The target is holo-[acyl-carrier-protein] synthase from Bacillota.

Target sequence: MILGVGVDIIEINRIEKIIKKNKRFLTKIYTNRELDYLKEKNFESYAGYFCAKEAVSKALGTGITFKWTDIEILKDGSVPIVVLHNKAFQAANQKGIKRVHISISHCRDYATAFAVAEG

Starting binder sequence: MTVKEAAAIISQPPDEVYVYHRGLILVNKEAYEYLRKNTDAKLLYAEVSEFDGESILIVVIRN

Computed backbone of the complex, before any changes:
Amino acid sequence: MILGVGVDIIEINRIEKIIKKNKRFLTKIYTNRELDYLKEKNFESYAGYFCAKEAVSKALGTGITFKWTDIEILKDGSVPIVVLHNKAFQAANQKGIKRVHISISHCRDYATAFAVAEG
Amino acid sequence: MTVKEAAAIISQPPDEVYVYHRGLILVNKEAYEYLRKNTDAKLLYAEVSEFDGESILIVVIRN
Repeated sequence: MILGVGVDIIEINRIEKIIKKNKRFLTKIYTNRELDYLKEKNFESYAGYFCAKEAVSKALGTGITFKWTDIEILKDGSVPIVVLHNKAFQAANQKGIKRVHISISHCRDYATAFAVAEG
Repeated sequence: MTVKEAAAIISQPPDEVYVYHRGLILVNKEAYEYLRKNTDAKLLYAEVSEFDGESILIVVIRN
């Protein structure tokens, strides 16, 4: 049973500008494993991961009411995987969420992500 | 690394176990049962973390 869905979209240029102006943004938003993957990627990938966390938080029904790093996006090849930590895990568990799926896409100017939470 | 190999390097039993595979989130009893049935499954990673004074083993299985 679908317990929630979420979508997010953002201009890649906004993420680029923030990262260039404030490196603390990187460690606030992304985990060390995410940064290790993203350091060799372009800003569309950073924006995609940002969107994915927003989309997941909406699918949980909470928004980002915990640390951004409590929602972690990993890659197994081209397939994104969601891992929930700490308060994000607790929120999902309390709602009976047993599966979380995401998809991430981008074009020249925008990144977007979609999330489905199932019980 | 496989589920079996990860288990061999864990020095202390965790308070909780979470397993992630193909979008599925398994907790404690179900997580242990899944790992026992899938000892040759390959992992993306495994780690022990702490939250609210509890140790948590997190296992992410490759799709």

All structures and changes in binding described here are predictions, not measurements.

Problem: The first template, or best design so far, is the starting binder. Its Tyr45 hydrogen-bonds to target Arg33 and Glu72 and rests against Arg33 and Leu74, while its Asp52 grazes target Gln90. Could you check whether Tyr45→Val with Asp52→Glu gives the target a stronger predicted partner?

Solution: Yes, a stronger predicted partner, and the new template. Val45 touches only target Arg33, but the longer Glu52 hydrogen-bonds to target Gln90, which may explain the gain.

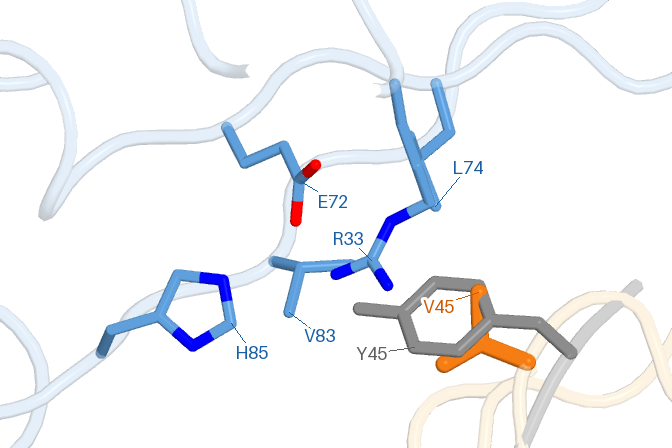
Tyr45→Val near target Arg33, Glu72 and Leu74, with the old side chain gray, the new one orange and target residues blue. Throughout, dashed lines are the polar contacts of just the one model drawn; some don't hold up in repeat predictions, and the text doesn't count them.

Problem: The backbones of binder loop residues Gly23 and Asn63 hydrogen-bond to target Val100 and Asp76, respectively. Is the Gly23→Gln, Asn63→Val variant predicted to bind more poorly than the template?

Solution: Yes, far more poorly, with no reliable pose predicted. Glutamine may crowd the backbone pairing, but either mutation could be responsible.

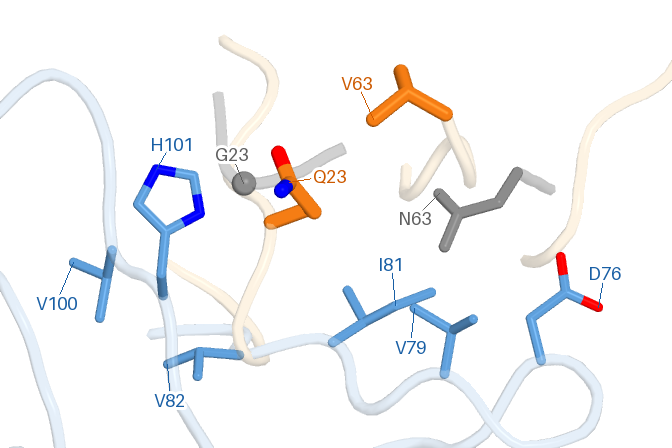
Gly23→Gln and Asn63→Val overlaid on the template's pose, near target Val100 and Asp76.

Problem: Tyr18, on the binder's first strand, lies against target Phe89. Does Tyr18→Asn strengthen the modelled hold on the target?

Solution: Yes, predicted binding strengthens, and Asn18 is kept. It still touches target Phe89, so a ring seems unnecessary here, though the contacts do not explain the gain.

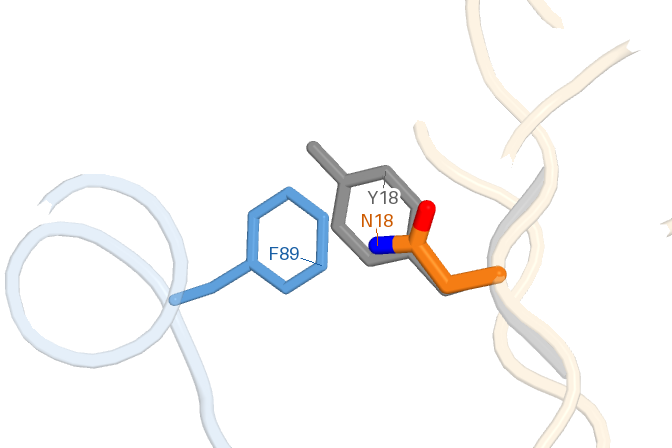
Tyr18→Asn beside target Phe89.

Problem: Binder Tyr20 touches target Val83 and hydrogen-bonds to the backbone of Leu84. The binder's Glu16 grazes target Phe89, and its Ile58 grazes target Val83 and His85. Do Glu16→Gln, Tyr20→Phe and Ile58→Thr make a stronger predicted partner?

Solution: Yes, a stronger one in the prediction, and all three join the template. Gln16 and Thr58 remain marginal, while Phe20 nestles against target Val83, Leu84 and Phe89. Losing the hydroxyl may suit this nonpolar patch, although the trial does not isolate that effect.

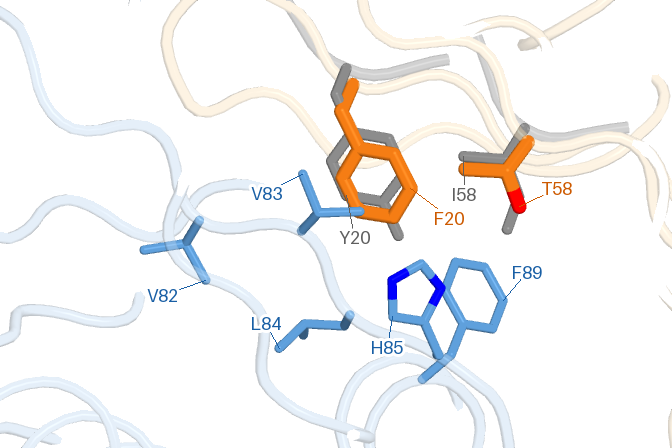
Tyr20→Phe and Ile58→Thr near target Val83, Leu84, His85 and Phe89.

Problem: Binder strand residues Leu24, Val27 and Val45 touch target Arg99, Phe89 and Arg33, respectively. Is the Leu24→Arg, Val27→Pro, Val45→Tyr variant a poorer predicted binder?

Solution: Yes, it is computed to be poorer, so the template stays. Tyr45 regains its hydrogen bonds and adds one to target His85, but Arg24 puts positive charge beside target Arg99, and Pro27 scarcely reaches target Phe89. Proline, which lacks a backbone NH, may also disturb the second strand.

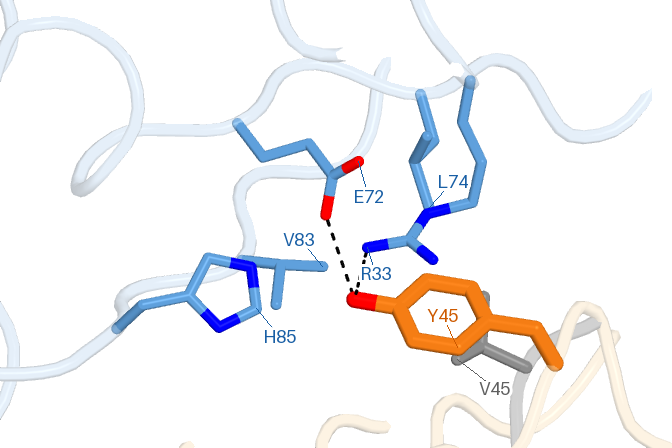
Val45→Tyr near target Arg33, Glu72, Leu74 and His85.

Problem: Phe51, on the binder's third strand, rests on target Asn86 and Lys87. Does Phe51→Ile strengthen predicted binding?

Solution: No, predicted binding gets far weaker. Ile51 keeps only target Asn86, and binder Glu52 loses its hydrogen bond to target Gln90. A broad ring probably spans this surface better than a short, branched chain.

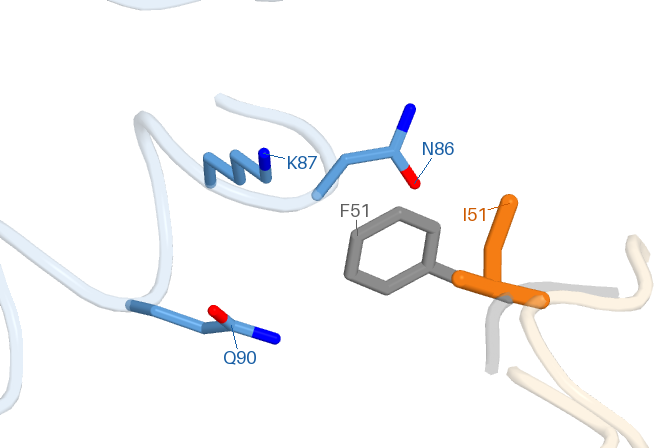
Phe51→Ile near target Asn86, Lys87 and Gln90.

Problem: Binder Phe20 contacts target Val83, Leu84 and Phe89, binder Leu24 touches target Arg99, and the binder's Asn63 backbone bonds to target Asp76. Could you check whether Phe20→Ile, Leu24→Glu and Asn63→Ser yield a stronger modelled partner?

Solution: No, the modelled partner is far weaker. Glu24 gains a salt bridge to target Arg99, and Ser63 an extra hydrogen bond to target Asp76. However, Ile20 only skims the target, and binder Arg62 loses its salt bridge to that aspartate. These losses may together outweigh the gains.

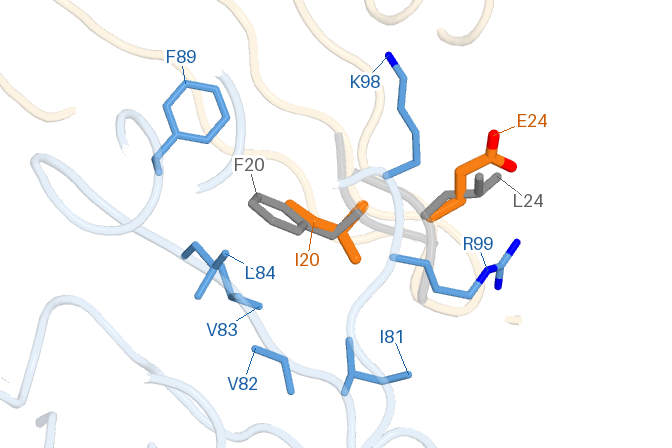
Phe20→Ile and Leu24→Glu near target Val83, Phe89 and Arg99.

Problem: Binder Phe20 covers the target's nonpolar patch, binder Phe51 meets target Asn86 and Lys87, and binder Arg62 pairs with target Asp76. Is the Phe20→Ile, Phe51→Arg, Arg62→Gly variant expected to be a poorer binder?

Solution: Yes, it is expected to be much poorer, and its placement is uncertain. Removing two rings and a salt bridge at once probably leaves too little support.

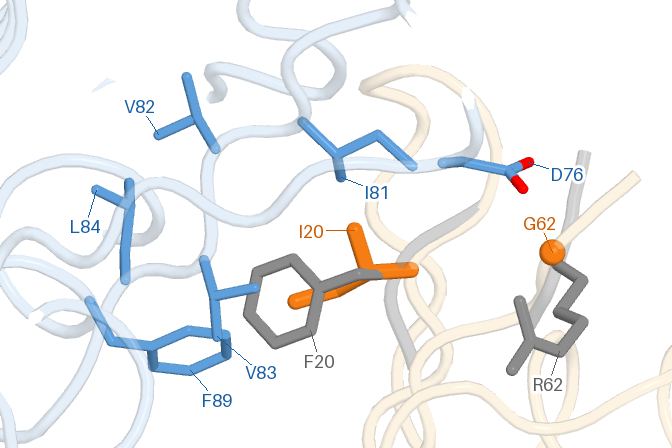
Phe20→Ile and Arg62→Gly near target Asp76, Val83 and Phe89.

Problem: Binder loop residue Pro14 has no steady target contact. The binder's Gly23 pairs backbones with target Val100, and its Leu24 touches target Arg99. Do Pro14→Tyr, Gly23→Ala and Leu24→Arg strengthen the predicted hold?

Solution: Yes, predicted binding strengthens, and all three are carried forward. Ala23 keeps the backbone bond and adds contact with target His101, a plausible but unisolated source of the gain. Tyr14 makes no lasting contact, and Arg24 lies against target Arg99 despite their like charges.

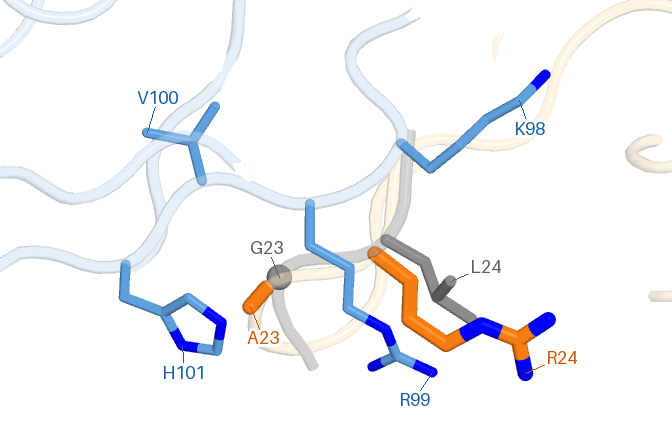
Gly23→Ala and Leu24→Arg near target Arg99, Val100 and His101.

Problem: The binder's Phe20 meets target Val83, Leu84 and Phe89, and its Phe51 meets target Asn86 and Lys87. Would Phe20→Ala with Phe51→Trp give the target a stronger predicted partner?

Solution: No, a far weaker predicted partner, without a dependable pose. Alanine may leave the patch uncovered, and tryptophan may be too bulky, but their effects cannot be separated.

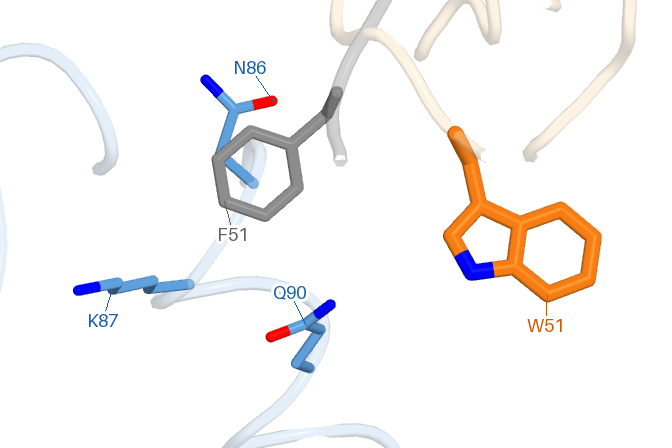
Phe51→Trp overlaid on the template's pose, near target Asn86, Lys87 and Gln90.

Problem: Ile25, on the binder's second strand, touches target Phe89 and Lys98 and pairs backbones with the latter. Is the Ile25→Asp variant a poorer predicted binder?

Solution: Yes, far poorer by prediction. Asp25 holds onto target Lys98 but loses Phe89, and binder Ala23 loses target Val100 and His101. A carboxylate probably suits this nonpolar site badly and unsettles the neighbouring backbone pairing.

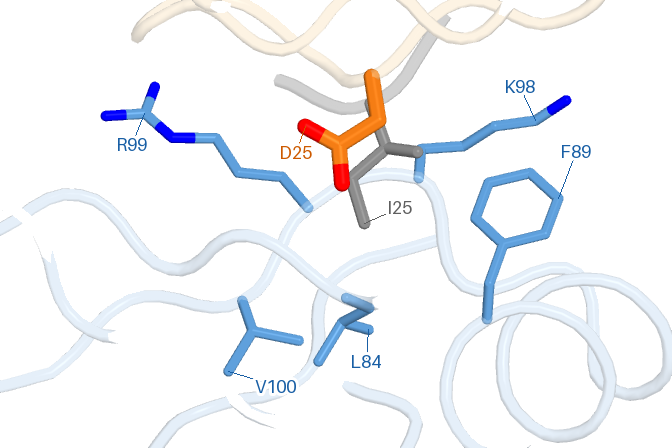
Ile25→Asp near target Phe89, Lys98 and Val100.

Problem: Binder Ile25 sits against target Phe89 and Lys98. The binder's Arg22 brushes target Ile81, and its Thr58 brushes target Val83 and His85. Do Arg22→Val, Ile25→Gln and Thr58→Gly strengthen modelled binding?

Solution: No, modelled binding gets much weaker, and no trustworthy pose emerges. Another polar residue at binder position 25 is a likely cause, though glycine could also loosen the fourth strand.

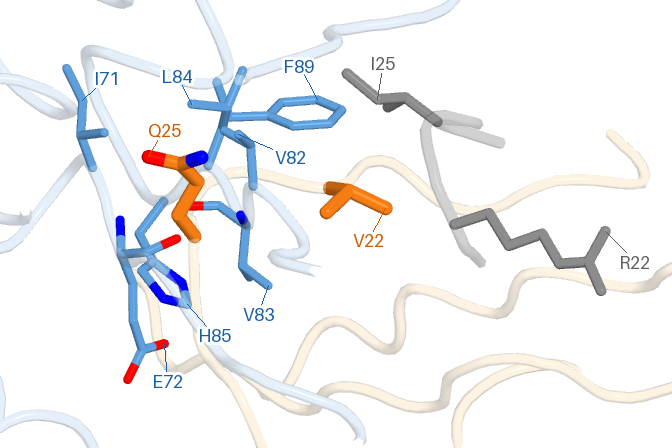
Ile25→Gln and Arg22→Val overlaid on the template's pose, near target Val83, Leu84 and Phe89.

Problem: Binder Phe20 lies across target Val83, Leu84 and Phe89. Could you check whether Phe20→Val alone makes a stronger predicted partner?

Solution: No, the prediction is about equivalent, and Phe20 stays. Val20 only grazes target Ile81, Val82 and Val83, while binder Gln16 gains contact with target Phe89, perhaps compensating. The earlier large losses therefore cannot simply be blamed on removing this ring.

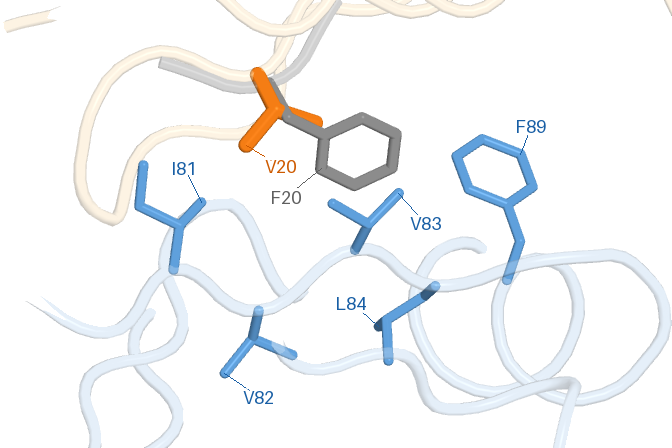
Phe20→Val near target Ile81, Val82, Val83, Leu84 and Phe89.

Problem: Binder Arg22 lightly touches target Ile81, as binder Thr58 does target Val83 and His85. Is the Arg22→Leu, Thr58→Ile variant computed to be a poorer binder?

Solution: Yes, it is computed to be far poorer and cannot be placed reliably. Such slight contacts do not explain the loss. Earlier templates tolerated Ile58, which casts some suspicion on replacing Arg22.

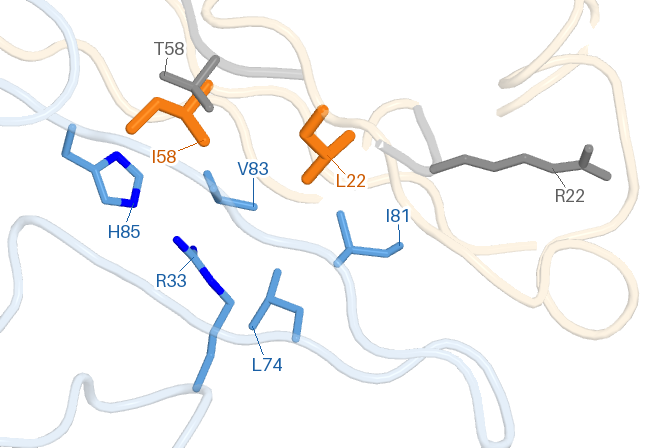
Arg22→Leu and Thr58→Ile overlaid on the template's pose, near target Ile81, Val83 and His85.

Problem: Binder Asn18 touches target Phe89, binder Ala23 meets target Val100 and His101, and Glu30, on the binder's second helix, grazes target Lys98. Do Asn18→Phe, Ala23→Phe and Glu30→Trp strengthen the predicted hold?

Solution: No, predicted binding weakens greatly, leaving the pose unresolved. Any of the three could contribute, but Phe23 may crowd the backbone pairing, as suspected for glutamine there.

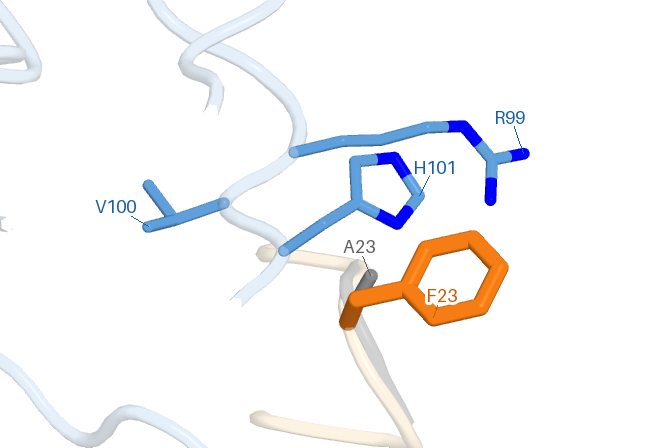
Ala23→Phe overlaid on the template's pose, near target Arg99, Val100 and His101.

Problem: Binder Phe20 contacts target Val83, Leu84 and Phe89, while binder Ala23 bonds to target Val100 and touches His101. Would Phe20→Tyr with Ala23→Gly give a stronger modelled partner?

Solution: No, the modelled partner is weaker. Tyr20 regains its bond to target Leu84 but leaves Phe89, and Gly23 loses target His101. This suggests that the nonpolar contacts help, without showing which matters more.

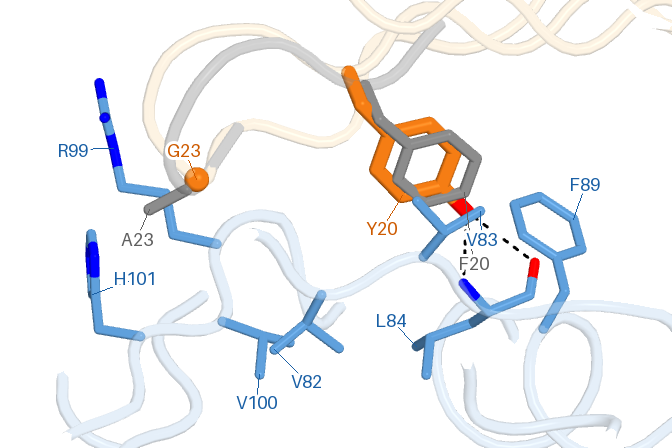
Phe20→Tyr and Ala23→Gly near target Leu84, Phe89, Val100 and His101.

Problem: Lys37, on the binder's second helix, has no stable target contact, and Leu44, on its third strand, touches target Leu74. Is the Lys37→Arg, Leu44→Ile variant a poorer predicted binder?

Solution: No, it is predicted to be about equivalent, and the template stays. Arg37 remains unengaged, Ile44 shifts to target Asp76, and binder Val60 picks up target Leu74. These conservative mutations seem merely to redistribute contacts.

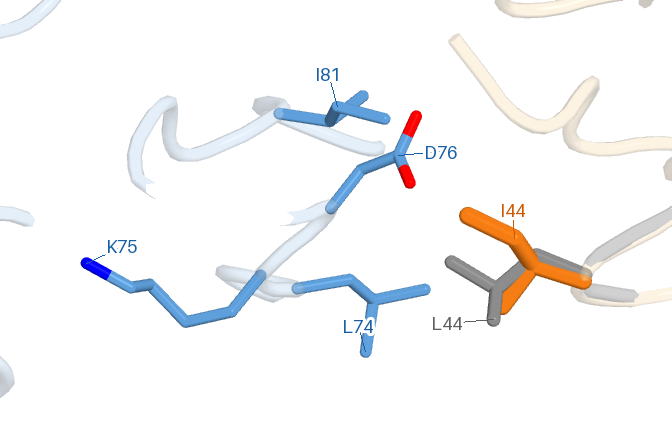
Leu44→Ile near target Leu74 and Asp76.

Problem: Binder Val45 rests against target Arg33. Does Val45→Tyr alone strengthen predicted binding?

Solution: No, predicted binding stays roughly where it was, and Val45 remains. Tyr45 hydrogen-bonds to target Arg33 and Glu72 and touches Leu74, but binder Phe20 loses target Phe89. The new bonds may do little more than replace bonds to water.

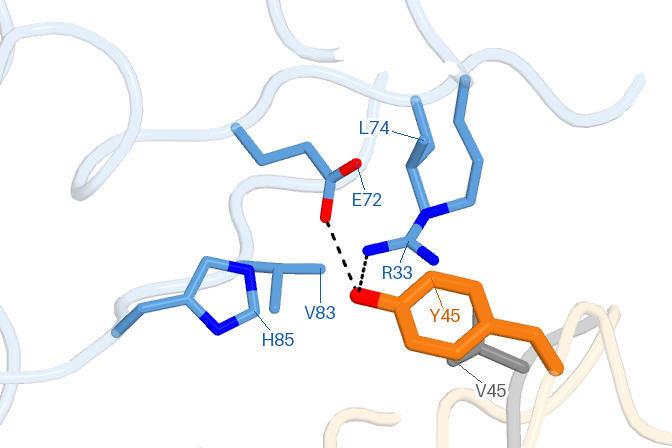
Val45→Tyr near target Arg33, Glu72 and Leu74.

The best design overall carries Pro14→Tyr, Glu16→Gln, Tyr18→Asn, Tyr20→Phe, Gly23→Ala, Leu24→Arg, Tyr45→Val, Asp52→Glu and Ile58→Thr. It is predicted to bind far better than the starting binder, with a confidently modelled interface.

Final binder sequence: MTVKEAAAIISQPYDQVNVFHRARILVNKEAYEYLRKNTDAKLLVAEVSEFEGESILTVVIRN

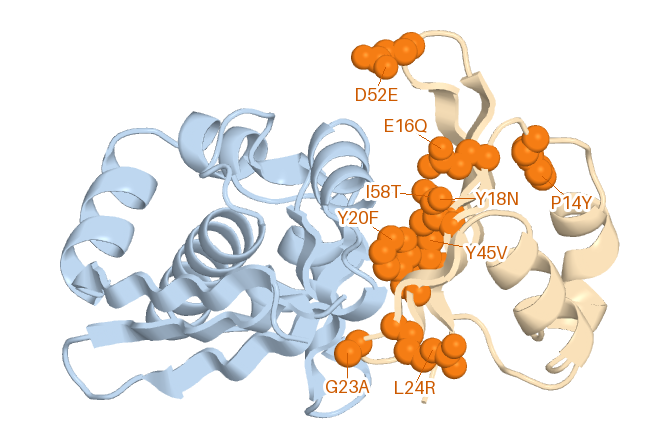
The final complex, with the target pale blue, the binder pale orange and side chains that differ from the start as orange spheres.

The predictions favor a binder whose residues 23 and 25 pair backbones with target Val100 and Lys98, and whose nonpolar side chains cover target Val83, Leu84 and Phe89. The clearest preferences are hydrophobic Ile25 against target Phe89 and aromatic Phe51 against target Asn86 and Lys87. Binder position 23 appears to need a small residue such as alanine. Position 20 accepts phenylalanine or valine, and position 18 does better with asparagine than tyrosine.

Around this core, the favored design pairs binder Glu47 with target Arg33, binder Glu52 with target Gln90, and binder Arg62 with target Asp76, though none is tested alone. The predictions argue against polar residues at binder position 25 and isoleucine at 51 and, less certainly, against bulk at 23, proline at 27 and replacing Arg22. Extra hydrogen bonds or salt bridges do not by themselves ensure better predicted binding.